The surface this binder covers is a largely helical stretch of a glutaminyl-tRNA synthetase from Cloacibacterium, where exposed leucine, isoleucine and valine side chains lie among polar and charged ones. The binder, a 93-residue miniprotein, meets it with two helices and their connecting loop.

Target sequence: MTDSEISKLVISDKQLSKENKEELKSYCIEDAEINELNEIIQENSGDKNSLKSKVLKWVGNVTSSMVAKGLYDNIPKIIEFIGKII

Starting binder: NKEDKKWFFNHKIIKQIFRALKALYRLLKDDDDYDDLEFFIDVFRDIAEKIFEIIERENEDNPEEREEIKKIKEEIKAELEEMKDLIKEDDNN

Computed backbone of the complex, before any changes:
């Protein structure tokens, strides 16, 4: 089994899809930040309040990073994306 | 660099950010299991304060944009007050 097949079997119902990850990349979010969001979803799928609070903290951190980088156009898109998946 | 600063202070982008945040609020409010809307206000405030910091820092020596910057700051304050009022209304219901 490859690591990709193991990830599919173990966490297939509680993680970011390939399409979700590509959309986040299109907003210039770095791989480390995308991986962090995926870990939040995986680790908190059993506790919806904790999941949503940690995703909100992620939004705050990513927004601060985007403001610092001058990538202001992407901020509304990232927030709207998060609204679609939570 | 000048394009970035002018773009950042555009009211349209600021409105879009807060519109997206209010849409996210409505999703969290409609979730019967979610009970930490005060934490959402903390995140909302942190974002607004970061925008204020960048506006202040990037326009420290830019009197030509003073009135536009003042309008943007007033809009951000109004969005913060609107969000606080929305949460108080939900608590009363």
């Amino acid at each position: 089994m490859t690591d990709s097949e193991i990830s599919k079997l173990v966490i297939s119902d509680k993680q970011l899809s390939k399409e979700n990850k590509e959309e986040l990349k299109s907003y210039c979010i770095e791989d480390a930040e995308i991986n962090e969001l995926n870990e939040i979803i995986q680790e908190n799928s059993g506790d919806k309040n904790s999941l949503k609070s940690k995703v909100l903290k992620w939004v705050g951190n990513v927004t601060s990073s985007m403001v610092a980088k001058g990538l202001y156009d992407n901020i509304p898109k990232i927030i709207e994306f998060i609204g679609k998946i939570i | 660099n000048k394009e970035d600063k002018k773009w950042f202070f555009n009211h349209k982008i600021i409105k879009q950010i807060f519109r997206a945040l209010k849409a996210l609020y409505r999703l969290l409010k409609d979730d019967d299991d979610y009970d930490d809307l005060e934490f959402f206000i903390d995140v909302f405030r942190d974002i607004a304060e970061k925008i204020f910091e960048i506006i202040e820092r990037e326009n420290e020596d830019n009197p030509e944009e003073r009135e536009e910057i003042k309008k943007i700051k007033e809009e951000i304050k109004a969005e913060l007050e609107e969000m606080k009022d929305l949460i108080k209304e939900d608590d009363n219901n």

All structures and effects on binding described here come from computer prediction, and none from experiment. Substitutions are always in the binder, and each design is built on and compared with the best design so far.

The first design is F8->Y + D35->E + F39->W + K50->V. F8 has no steady contact, D35's backbone hydrogen-bonds to target N49, F39 lies against target S53, L56 and K57, and K50 meets target S64. The combination is predicted to destabilize the complex greatly. W39 keeps the same partners and V50 reaches target V67, but E35 lets go of N49, perhaps loosening the loop.

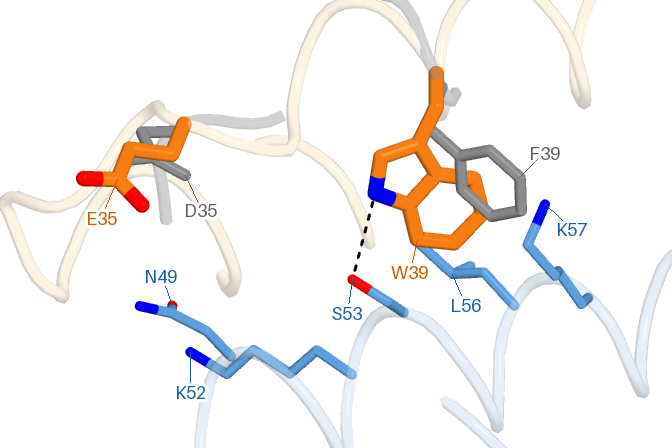
F39->W and D35->E near target N49, S53 and L56, with old side chains gray, new ones orange and target residues blue. Only one of the repeated predictions is pictured each time, with dashes for its possible hydrogen bonds; the discussion ignores those that don't recur across predictions.

I17->M + L27->F + I47->Y replaces residues that touch target I75 and P76, G83, and G60 and T63, respectively. This design is predicted to bind much more weakly and has no reliable placement. Aromatic rings may be too bulky where the binder closely approaches the target's glycines.

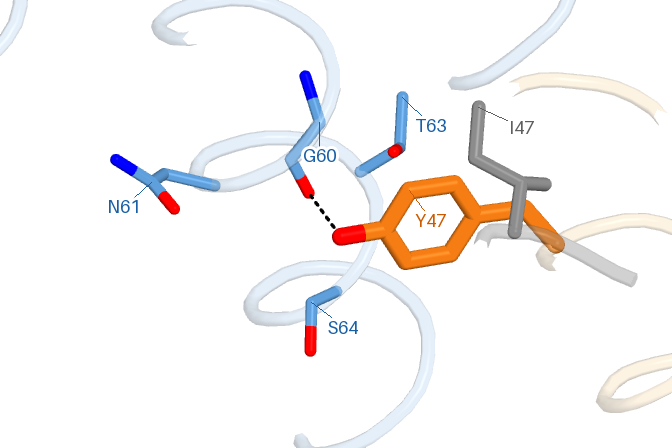
I47->Y beside target G60 and T63.

I54->F changes a second-helix residue resting on target V67. It is predicted to stabilize the complex and is carried forward. The phenylalanine keeps V67 and reaches target Y72, suggesting room for a ring that covers more nonpolar surface.

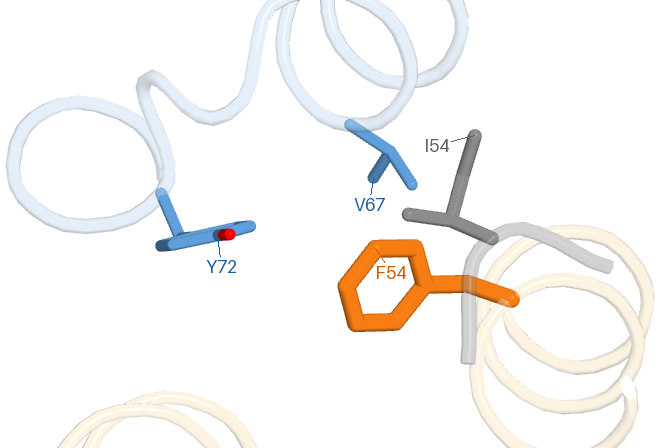
I54->F with target V67 and Y72.

D35->P alters the loop residue whose backbone bonds to target N49. A large destabilization is predicted, leaving the binding geometry uncertain. Proline lacks an amide hydrogen and restricts the backbone, either of which could upset this loop.

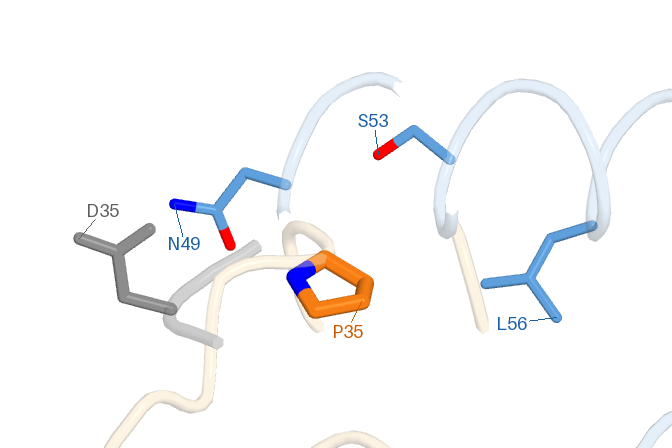
D35->P near target N49, overlaid on the earlier design's pose.

In F9->R + N10->D + K50->Q, only K50 starts with a steady partner, target S64. The set is expected to help, and all three are kept. Q50 touches both S64 and V67, while D10 meets target Y72. Broader coverage may explain the gain, though no substitution can take individual credit.

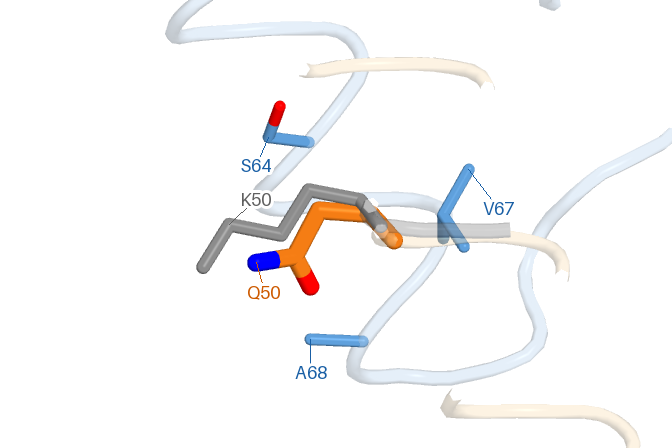
K50->Q with target S64 and V67.

A20->G + F40->Y + I47->F changes residues facing target I79, L56, and G60 and T63, respectively. It is expected to hurt badly, and no dependable complex emerges. A ring at 47 is again a suspect, as is a hydroxyl near the nonpolar L56.

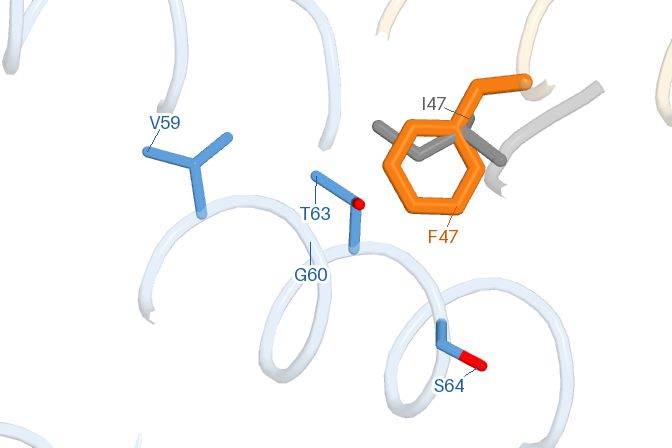
I47->F beside target G60 and T63.

Next comes Y34->H + F39->A + I47->Q + I55->Y. Y34 spans target N49, K52, S53 and L56, hydrogen-bonding to S53. F39 covers target S53, L56 and K57, I47 meets G60 and T63, and I55 has no steady partner. Far weaker binding is predicted, with no trustworthy placement. Shrinking two aromatics and making 47 polar plausibly removes too much hydrophobic packing.

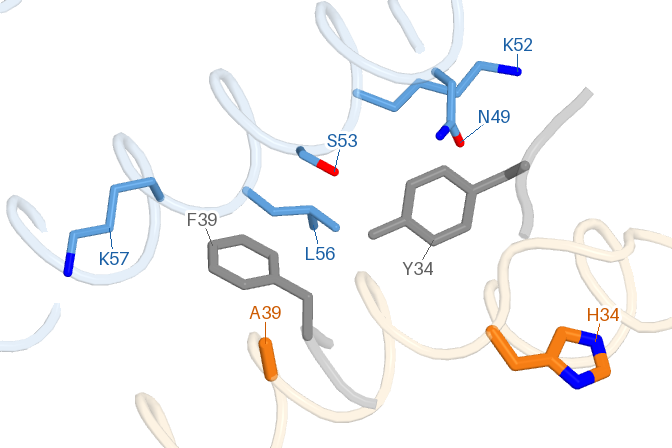
Y34->H and F39->A near target S53 and L56, overlaid on the earlier design's pose.

D31->E + F39->W + I47->L + E58->K involves D31's salt bridge to target K52, the same F39 and I47 contacts, and E58, which lacks a steady partner. The complex is predicted to be strongly destabilized, its arrangement unresolved. Even chemically similar replacements may spoil a close fit, but the cause cannot be isolated.

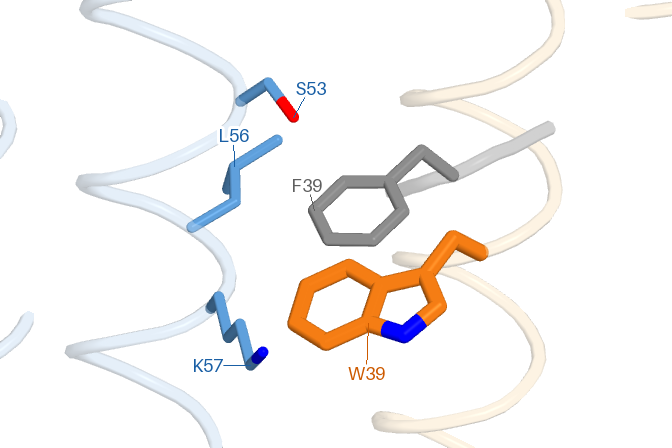
F39->W with target S53, L56 and K57.

I47->L alone changes only the branching of the side chain against target G60 and T63. It is expected to hurt. Leucine keeps T63 but loses G60, and binder V43 slips off target L56. Isoleucine's shape probably seats this helix better.

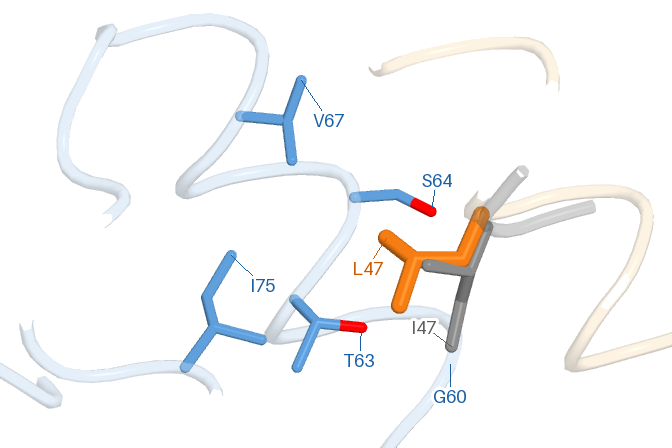
I47->L with target G60 and T63.

K22->E + I47->L + E58->K joins that substitution to charge reversals at two positions without steady contacts. This version is predicted to bind far more weakly. L47 again holds only T63, and binder Y34 loses its hydrogen bond to target S53. The charge reversals seem to add to the leucine's cost, although neither touches the target.

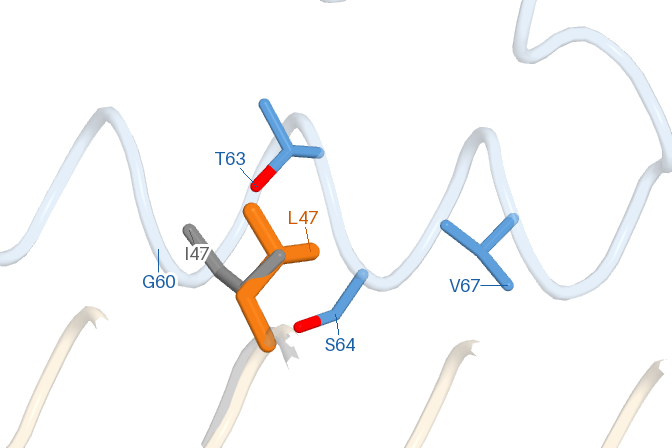
I47->L near target G60, T63 and S64.

In Q16->D + I17->T + I55->V + L86->T, Q16 starts on target P76 and I17 on I75 and P76, while the other two make no steady contact. Tighter binding is predicted, and this becomes the best design so far. D16 keeps P76 and binder Q50 gains a hydrogen bond to target S64, yet T17 only grazes the target and binder L24 loses some packing. The contacts do not readily explain the gain.

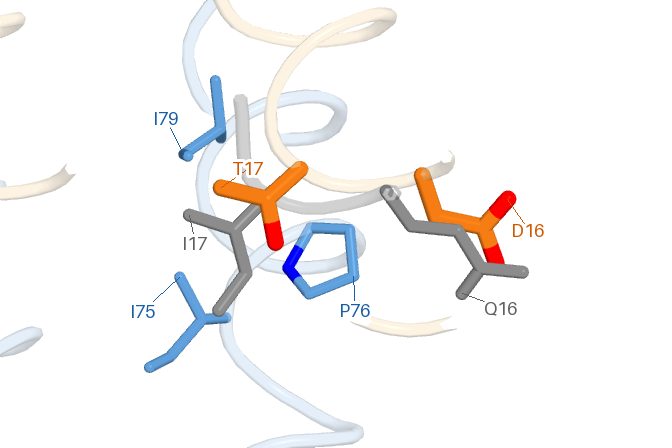
I17->T and Q16->D with target I75, P76 and I79.

L24->Y changes a first-helix residue that now rests on target I86. The substitution is predicted to destabilize the complex severely. Tyrosine touches target L56 and I82 as well as I86, so more contact need not be better. Its bulk and hydroxyl may suit this nonpolar recess poorly.

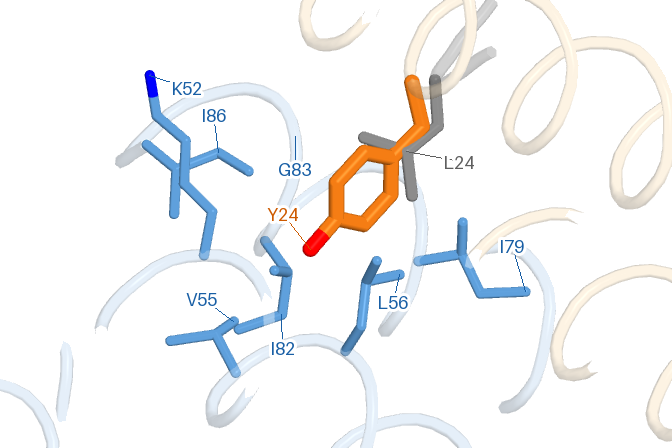
L24->Y among target L56, I82 and I86.

I13->T replaces a residue lying against target Y72. Binding is predicted to be weaker. Threonine keeps Y72 and adds target D73, but a smaller, more polar side chain probably covers the ring less effectively.

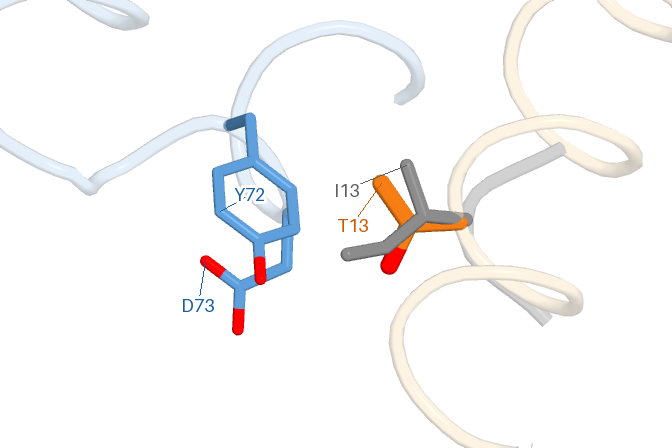
I13->T with target Y72 and D73.

Of the binder residues in R19->E + L28->I + E60->K, only L28 has a steady partner, target L56. The design is expected to make little difference and is not kept. I28 holds L56 and adds target I86, suggesting that either aliphatic shape fits here.

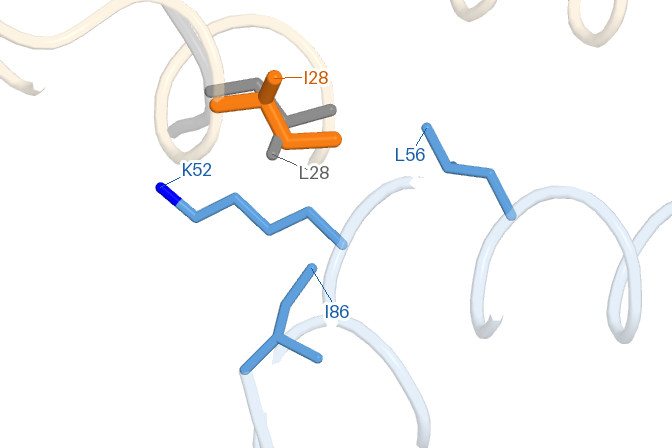
L28->I with target L56 and I86.

E58->K now appears alone, at a position with no steady target contact. It is expected to hurt. The lysine finds no partner either, while binder F39 loses target L56 and Q50 loses V67. An indirect effect through overall charge or helix stability is possible.

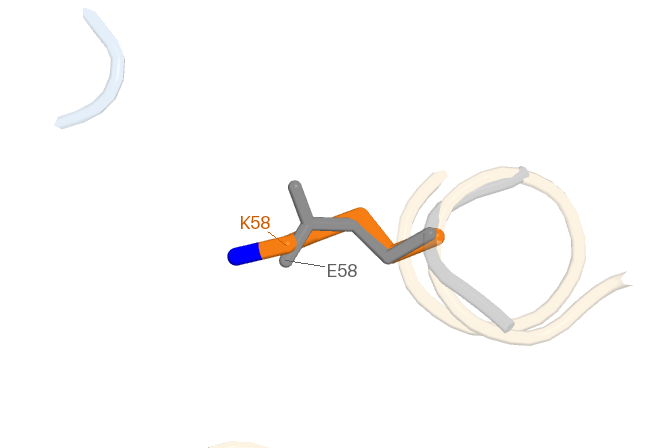
E58->K, with no target residue close enough to be drawn.

D31->Y + Y34->Q + D35->T + R57->Y replaces the salt bridge to target K52, Y34's packing and hydrogen bond to target S53, D35's bonds to target N49, and R57's glancing contact with target Y72. The result is predicted to bind much more weakly. Y31 still touches K52 but cannot pair with its charge, and the other three have no steady partners. Losing the loop's polar network is the likely cause.

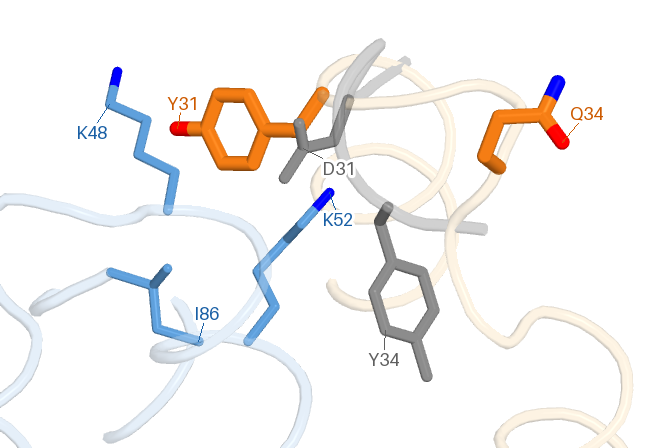
Y34->Q and D31->Y near target K48 and K52, with the old binder overlaid on the new pose.

In D16->Y + T17->I + Y34->F + Q50->R, D16 starts on target P76, T17 brushes I75, P76 and I79, and Y34 and Q50 hydrogen-bond to target S53 and S64, respectively. The set is predicted to destabilize the complex. Y16 gains a hydrogen bond to target E80 and I17 packs more fully, but both serine bonds disappear, which may outweigh those gains.

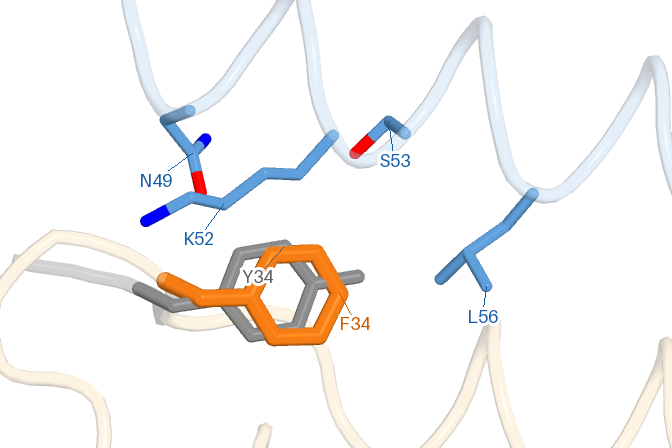
Y34->F with target K52, S53 and L56.

A20->G alone removes a methyl group lying against target I79. Binding is predicted to stay about the same, and alanine is retained. Glycine scarcely reaches I79, but binder L24 now meets it, perhaps compensating. The earlier loss with A20->G + F40->Y + I47->F therefore probably owes more to the other two substitutions.

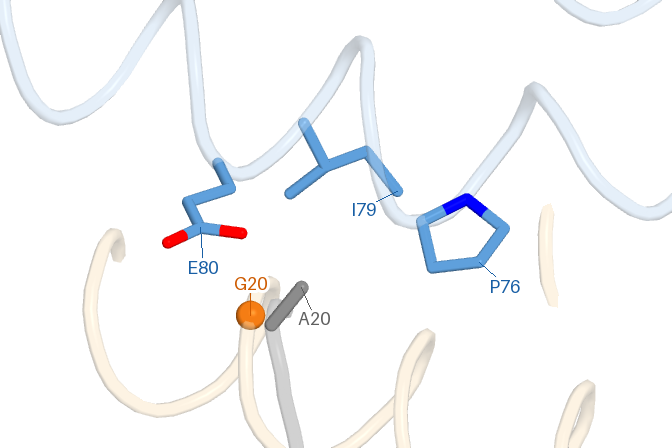
A20->G near target P76 and I79.

The best design overall carries F9->R + N10->D + Q16->D + I17->T + K50->Q + I54->F + I55->V + L86->T. It is predicted to bind far more tightly than the starting binder, with a confidently modelled interface.

Final binder: NKEDKKWFRDHKIIKDTFRALKALYRLLKDDDDYDDLEFFIDVFRDIAEQIFEFVERENEDNPEEREEIKKIKEEIKAELEEMKDTIKEDDNN

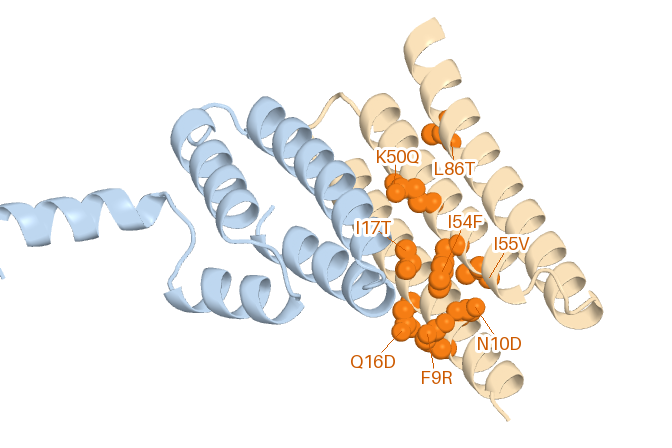
The final complex, with the target pale blue, the binder pale orange and side chains that differ from the start as orange spheres.

The predictions favor closely fitted hydrophobic side chains along this surface. Binder L28, F39, F40 and V43 gather around target L56, L21 covers target I79, and L24 meets target I86. Isoleucine is preferred over leucine at binder position 47, against target T63, and over threonine at 13, against target Y72. Phenylalanine at 54 suits that same tyrosine, while 20 tolerates alanine or glycine.

The favored polar partners are binder D31 for target K52, Y34 for target S53, D35 for target N49 and Q50 for target S64, though most of this evidence comes from combined substitutions. The predictions argue against tyrosine at 24, proline at 35 and lysine at 58 and, less directly, against aromatic rings at 47, tryptophan at 39 and giving up the loop's hydrogen bonds and salt bridge.